# Fitting a helical minibinder to an anti-sigma-factor antagonist

A mostly nonpolar surface offers few directional bonds, so a partner must match its shape without stranding the polar groups scattered across it. An anti-sigma-factor antagonist from Ectothiorhodospiraceae posed this problem for a 78-residue minibinder, whose first and third helices faced the site. All structures and binding effects described here were computed, and none was measured.

Target sequence: MSRAGGKQAQLESTGEAGRFQLSGDLSFETVPGLWAEAERLFRGSGDVELDLGAVARTDSAGLALLVALTRRAAQHDQAIRFCHFPEQLRAMARLSGLADFLQLAPEKA

Starting binder: MSREIIRRLFFKFEELLEILEEGPDEETFERVEEIGERILEILSEIESDDEDEEIMKKIFTSNLEEVLENVKRRRRRQ

Modelled complex:
């Protein structure tokens, strides 16, 4: 019941090597499952590109997920890159001082 | 119960970061560091057989450690 209770998220391979898509709501409810899926999908996958364009809603739990994925990638000598970073997450990353850590594009020329 | 505590800690810390960004002064830096470290202690005391709770504890702990390191770095430069 709770996993399907109106808030859902998925992490899926796009069919291209090393490219994945994250979709739905990133929240306290969905993040644990997304982490587990990332551990399965990213194992043995060279560099990772994660598309966030289908993320509908997010909060600080979503940012925490991305930080944890970045730390995991570094421990495995993987590069991880985020595409279509949502404005909400970008604002949160800046508030936390984590934009550089997540390799977000700087706004300064 | 543990799930609710972890959720409330997420929301409280997010509020603290918003306050810091509105007024990044010495008092606010100290408050963020103090409360952030208290949250790390509370998380370390939560014992759970629930895999989702353990994952969230790990993820939040990792995130909070990274943020606190950055806060300390910013405070030292300013």
């Amino acid at each position: 019941m709770s996993r399907a209770g109106g808030k859902q998220a998925q992490l899926e391979s796009t069919g291209e090597a090393g490219r994945f898509q994250l979709s739905g709501d990133l929240s306290f409810e969905t993040v644990p499952g997304l982490w587990a899926e990332a551990e399965r999908l990213f194992r043995g996958s060279g560099d990772v590109e994660l598309d966030l364009g289908a993320v509908a809603r997010t909060d600080s739990a979503g940012l925490a997920l991305l930080v944890a994925l970045t730390r995991r990638a570094a421990q495995h000598d993987q590069a991880i890159r985020f595409c279509h970073f949502p404005e909400q997450l970008r604002a949160m990353a800046r508030l936390s001082g984590l934009a550089d850590f997540l390799q977000l594009a700087p706004e300064k020329a | 119960m543990s799930r609710e505590i972890i959720r409330r800690l997420f929301f409280k810390f997010e509020e603290l970061l918003e306050i810091l960004e509105e007024g990044p002064d010495e008092e606010t830096f100290e408050r963020v560091e103090e409360i952030g470290e208290r949250i790390l202690e509370i998380l370390s005391e939560i014992e759970s057989d629930d895999e989702d709770e353990e994952i969230m504890k790990k993820i939040f702990t990792s995130n909070l450690e990274e943020v606190l390191e950055n806060v300390k770095r910013r405070r030292r430069r300013q």

Each variant was built on, and compared with, the parent sequence, meaning the best design up to that point. Mutations always refer to the binder, and the parent changed only where stated.

## 1. Variant R3→L/E14→R/E66→K

In the starting binder, R3 touched target F28 and E14 touched target S60. E66 lay against target V67, L98 and F101 and formed a salt bridge with target R71. Predicted binding was reduced. L3 kept its contact, but R14 found no stable partner, and K66 retained only target L98 and F101. Replacing an ion pair with like charges probably contributed.

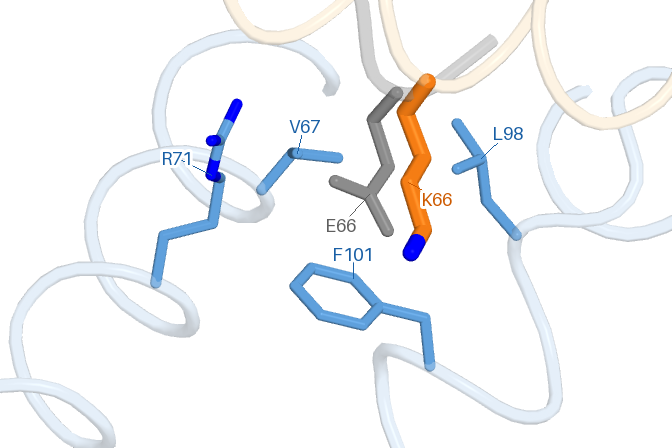
E66→K beside target V67, R71, L98 and F101, with the old side chain gray, the new one orange and target residues blue. The close-ups each come from a single predicted structure, whose polar contacts are dashed; the text follows the consensus of the predictions, so the two can differ.

## 2. Variant E14→N/L17→E/V67→I

Binder E14, L17 and V67 rested on target S60, S96 and L98, respectively. The modelled interaction got weaker. Although I67 added target S96, N14 disengaged and E17 only grazed target M92. A carboxylate may have been poorly suited to this largely nonpolar patch.

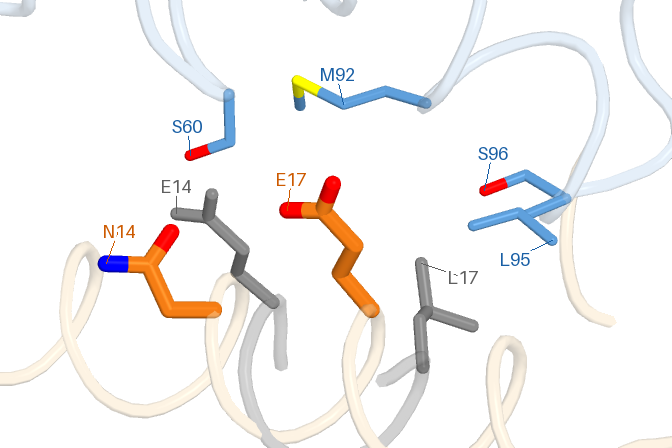
L17→E and E14→N near target S60, M92, L95 and S96.

## 3. Variant L17→V/I55→V/M56→D

L17 met target S96, I55 covered target P32 and W35, and M56 lay across target F28, V31 and P32. The combination was predicted to be very harmful, and no reliable complex emerged. All three side chains became shorter, and a charge amid the hydrophobic neighbors of position 56 was a plausible liability.

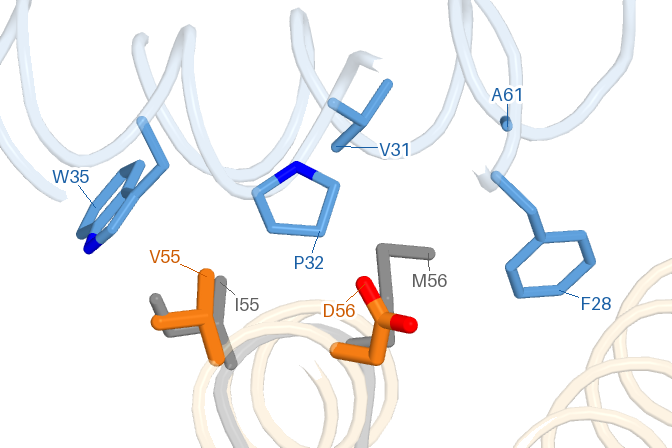
M56→D and I55→V with target F28, V31, P32, W35 and A61.

## 4. Variant L17→F/N70→D

L17 touched target S96, while N70 hydrogen-bonded to the backbone of target G97. This variant was expected to be a much weaker binder, and its placement was uncertain. Aspartate lacks asparagine's hydrogen-bond donor, and phenylalanine may have been too bulky, but the two effects could not be separated.

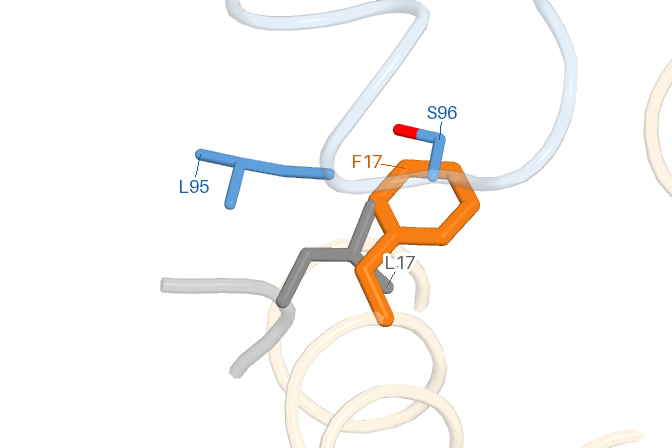
L17→F near target L95 and S96.

## 5. Variant I59→L/E65→Y

Binder I59 sat among target W35, A64, L65 and A68, and binder E65 brushed target R71. Predicted binding was greatly reduced. Y65 remained peripheral, whereas L59 lost both alanines and binder F10 lost target A61 and A64. Leucine's different branching may have altered how the helices settled.

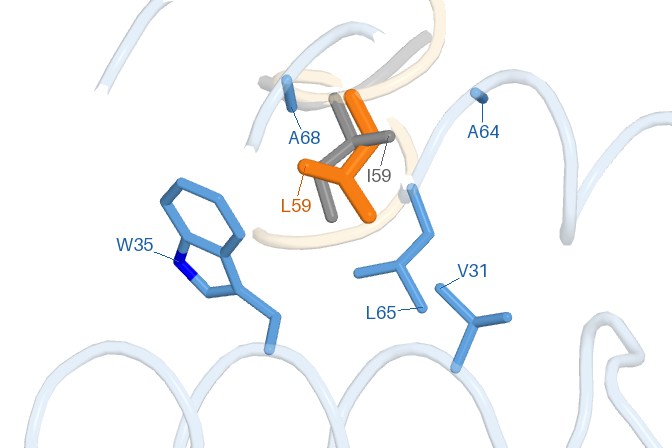
I59→L among target V31, W35, A64, L65 and A68.

## 6. Variant I6→V/R7→K

I6 and R7 both leaned on target F28, and R7 also paired with target E29. These conservative mutations were predicted to be harmful. Both new residues still touched the ring, but the salt bridge disappeared, suggesting that arginine's reach and geometry mattered beyond its charge.

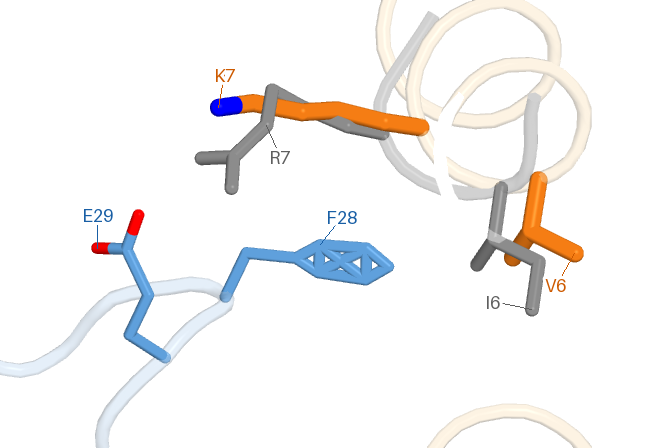
R7→K and I6→V beside target F28 and E29.

## 7. Variant R3→Y/L17→N/E66→R

R3 contacted target F28, L17 contacted target S96, and E66 joined target R71 in a salt bridge beside target V67, L98 and F101. The modelled interaction became much weaker, leaving no dependable pose to inspect. Charge repulsion at position 66 and the loss of leucine at 17 were both possible causes.

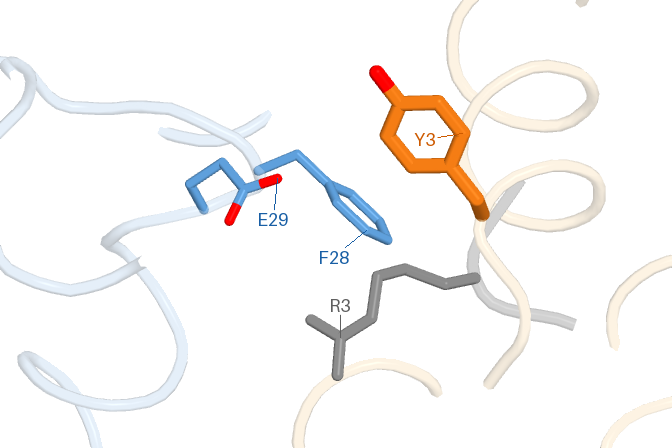
R3→Y near target F28 and E29, with the variant superimposed on the earlier design's pose.

## 8. Variant F10→M/E14→Q/E65→R

F10 spanned target F28, S60, A61 and A64, E14 touched target S60, and binder E65 skimmed target R71. Predicted binding was essentially unchanged, and the parent sequence was retained. M10 kept target S60 and A61, Q14 lightly touched target S60, L95 and S96, and R65 made no lasting contact. Methionine apparently supplied enough nonpolar surface to stand in for the ring.

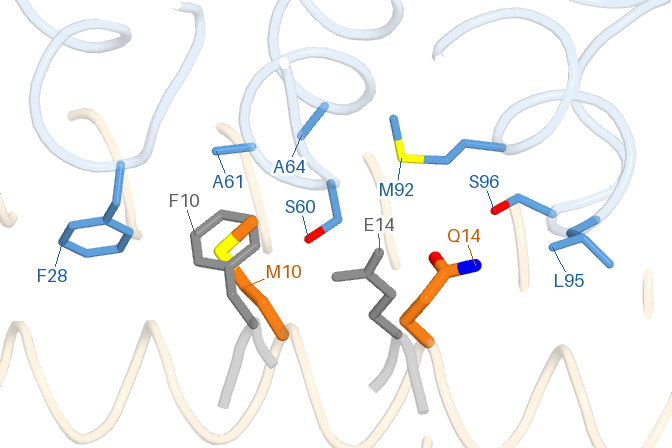
F10→M and E14→Q with target F28, S60, A61, A64, M92, L95 and S96.

## 9. Variant F10→K/E14→P

The same F10 and E14 contacts, centered on target S60, were at stake here. The pair was predicted to be severely harmful. K10 touched only target F28, and P14 had no stable partner. Lysine brought charge to a hydrophobic position, and proline, lacking a backbone NH, may have distorted the first helix.

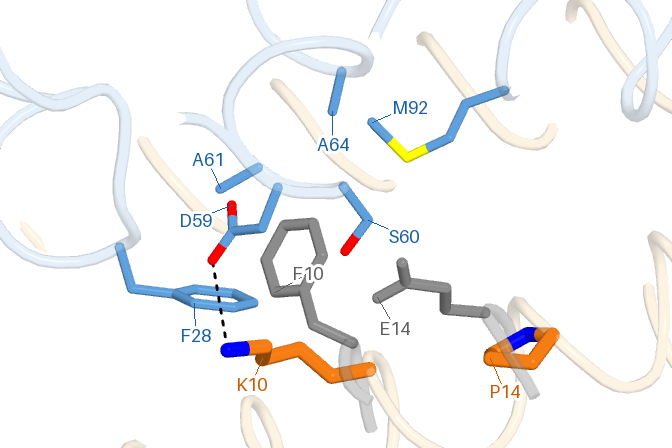
F10→K and E14→P near target F28, D59, S60, A61, A64 and M92.

## 10. Variant M56→L/N63→L

M56 covered target F28, V31 and P32, while N63 touched target A64. Predicted binding was greatly improved, and this variant became the parent sequence. L56 kept target F28 and P32, and binder L63 contacted both A64 and the target's own L63. Binder L17 also reached target M92, although E14 came near the like-charged target D59. Replacing an amide with hydrocarbon on a nonpolar surface was the likelier source of the gain, but neither mutation was tested alone.

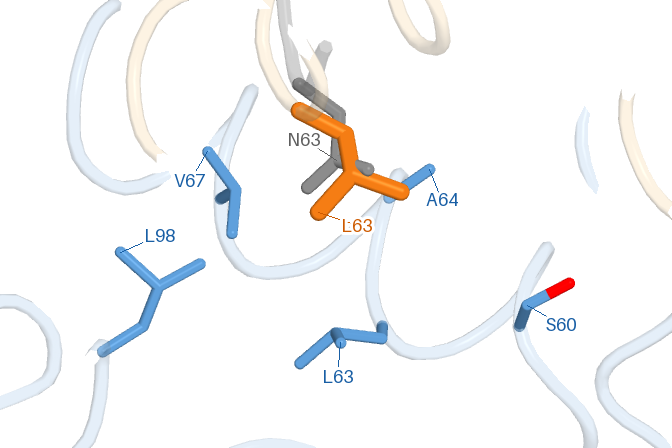
N63→L against target S60, L63, A64, V67 and L98.

## 11. Variant I55→T/K58→M/I59→A

In the new parent, I55 touched target P32 and W35, K58 touched target W35, and I59 contacted target V31, W35, A64 and A68. The mutations were predicted to be helpful, and all three were carried forward. T55 preserved its contacts, M58 added target A68, and A59 kept only target A64. Binder L56 gained target V31, and E14 was no longer close to target D59. A smaller residue at 59 may have let the helix settle while methionine took over nearby packing.

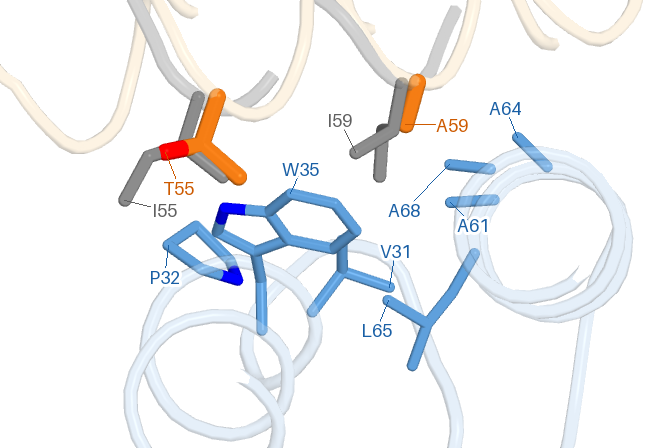
I59→A and I55→T with target V31, P32, W35, A61, A64, L65 and A68.

## 12. Variant E14→M/L56→V

E14 now hydrogen-bonded to the side chain and backbone of target S60, and L56 covered target F28, V31 and P32. The variant was expected to be a weaker binder. M14 merely grazed the serine, and V56 lost target V31. Since the tenth variant had fared well without that valine contact, the missing hydrogen bonds were perhaps the better explanation.

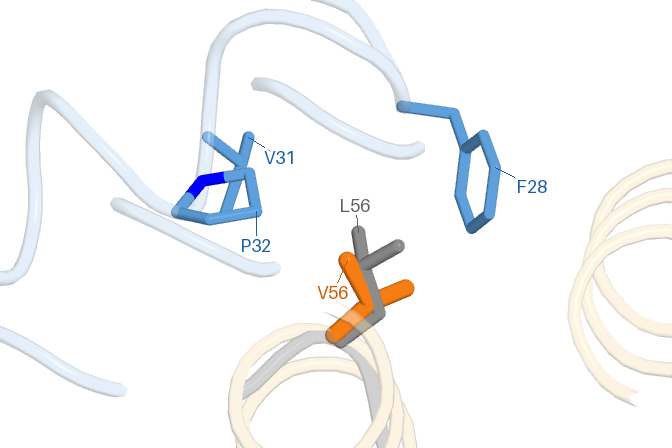
L56→V beside target F28, V31 and P32.

## 13. Variant L56→F/M58→K

L56 lay on target F28, V31 and P32, and M58 on target W35 and A68. The modelled interaction weakened sharply. F56 traded target P32 for A61, and the restored K58 made no persistent contact. Binder R7 and F10 both left target F28, and R7 lost its salt bridge, suggesting that the larger ring displaced the first helix.

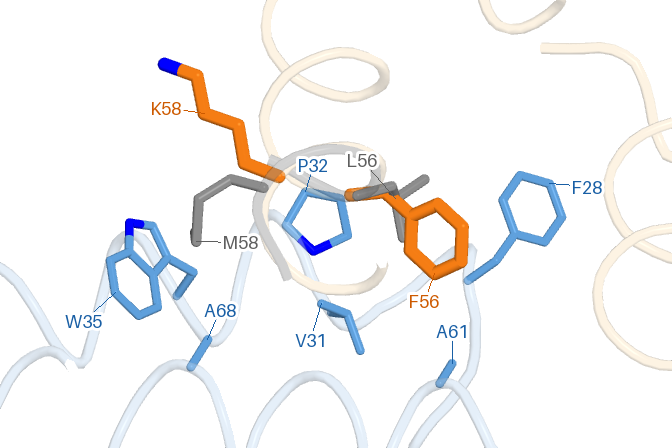
L56→F and M58→K with target F28, V31, P32, W35, A61 and A68.

## 14. Variant F10→N/L17→H

F10 covered target F28, S60, A61 and A64, while L17 lay against target M92, L95 and S96. Predicted binding was reduced. N10 made only glancing contacts, H17 hydrogen-bonded to target S96, and R7 lost its salt bridge. The new hydrogen bond apparently could not repay the lost hydrophobic packing.

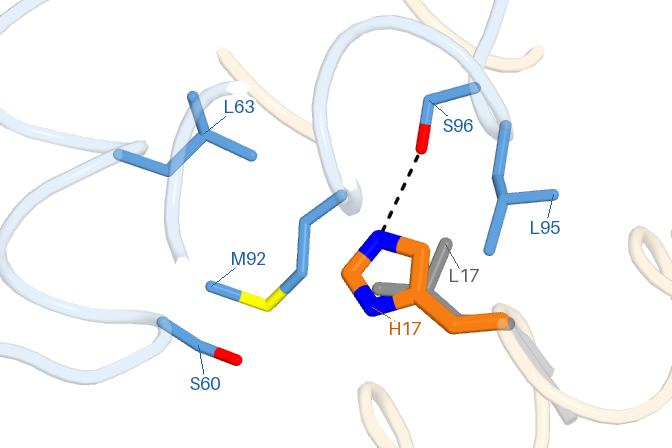
L17→H near target S60, L63, M92, L95 and S96.

## 15. Variant L56→V/S62→D

L56 contacted target F28, V31 and P32, and S62 contacted target A68 and R71. Together the mutations were predicted to be very harmful. D62 formed a salt bridge with target R71 but left A68, and V56 again lost target V31. Binder R3 and R7 came off target F28, and the bridge to target E29 broke. The added ion pair may have come at the price of a shifted pose.

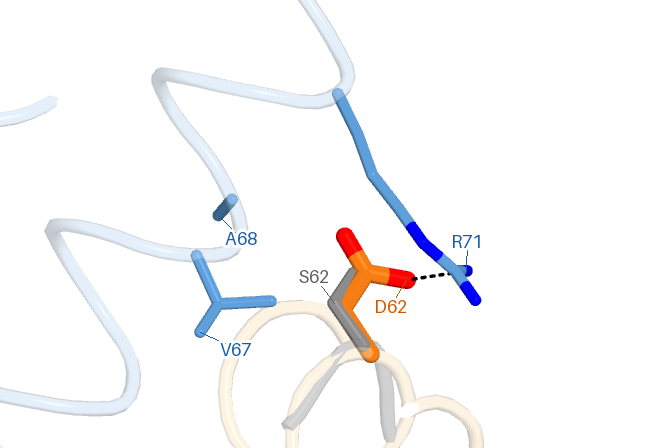
S62→D beside target V67, A68 and R71.

## 16. Variant A59→V/L63→I

A59 touched target A64, and binder L63 touched target L63 and A64. The modelled interaction got weaker. Yet V59 added target V31, L65 and A68, and I63 added target V67 and L98, so the contacts did not readily explain the result. These β-branched side chains may have crowded the interface or suited the helix less well.

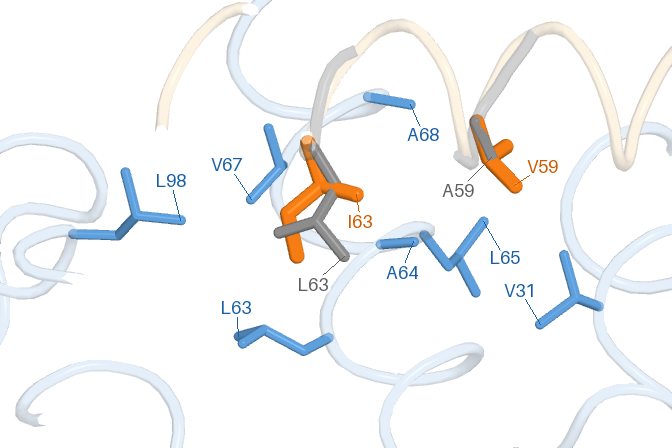
L63→I and A59→V among target V31, L63, A64, L65, V67, A68 and L98.

## What this target wants from a binder

The best design was the eleventh variant, carrying I55→T/M56→L/K58→M/I59→A/N63→L. It had a confidently modelled interface and was expected to be a much stronger binder than the starting sequence.

Final binder: MSREIIRRLFFKFEELLEILEEGPDEETFERVEEIGERILEILSEIESDDEDEETLKMAFTSLLEEVLENVKRRRRRQ

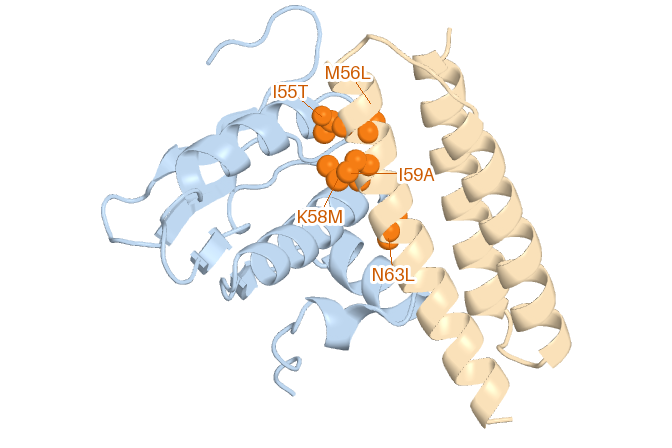
The final complex, with the target pale blue, the binder pale orange and side chains that differ from the start shown as orange spheres.

The predictions favored a hydrophobic center of carefully matched sizes. On the binder's third helix, this meant leucine at 56 against target F28, V31 and P32, leucine at 63 against target L63 and A64, and methionine at 58 on target W35, accompanied by threonine at 55 and a small alanine at 59. On the first helix, they favored phenylalanine at 10, with methionine apparently tolerated, and leucine at 17 against target M92, L95 and S96.

Around this center, the favored polar partners were binder R7 for target E29, E14 for target S60, E66 for target R71, and N70 for the backbone of target G97.

Because mutations always came in groups, individual preferences remained inferences. The predictions argued against polar or charged residues at binder positions 10, 17 and 56, aromatic rings at 17 and 56, proline at 14, and positive charge at 66. They also disfavored adding bulk or ion pairs at the expense of the existing fit.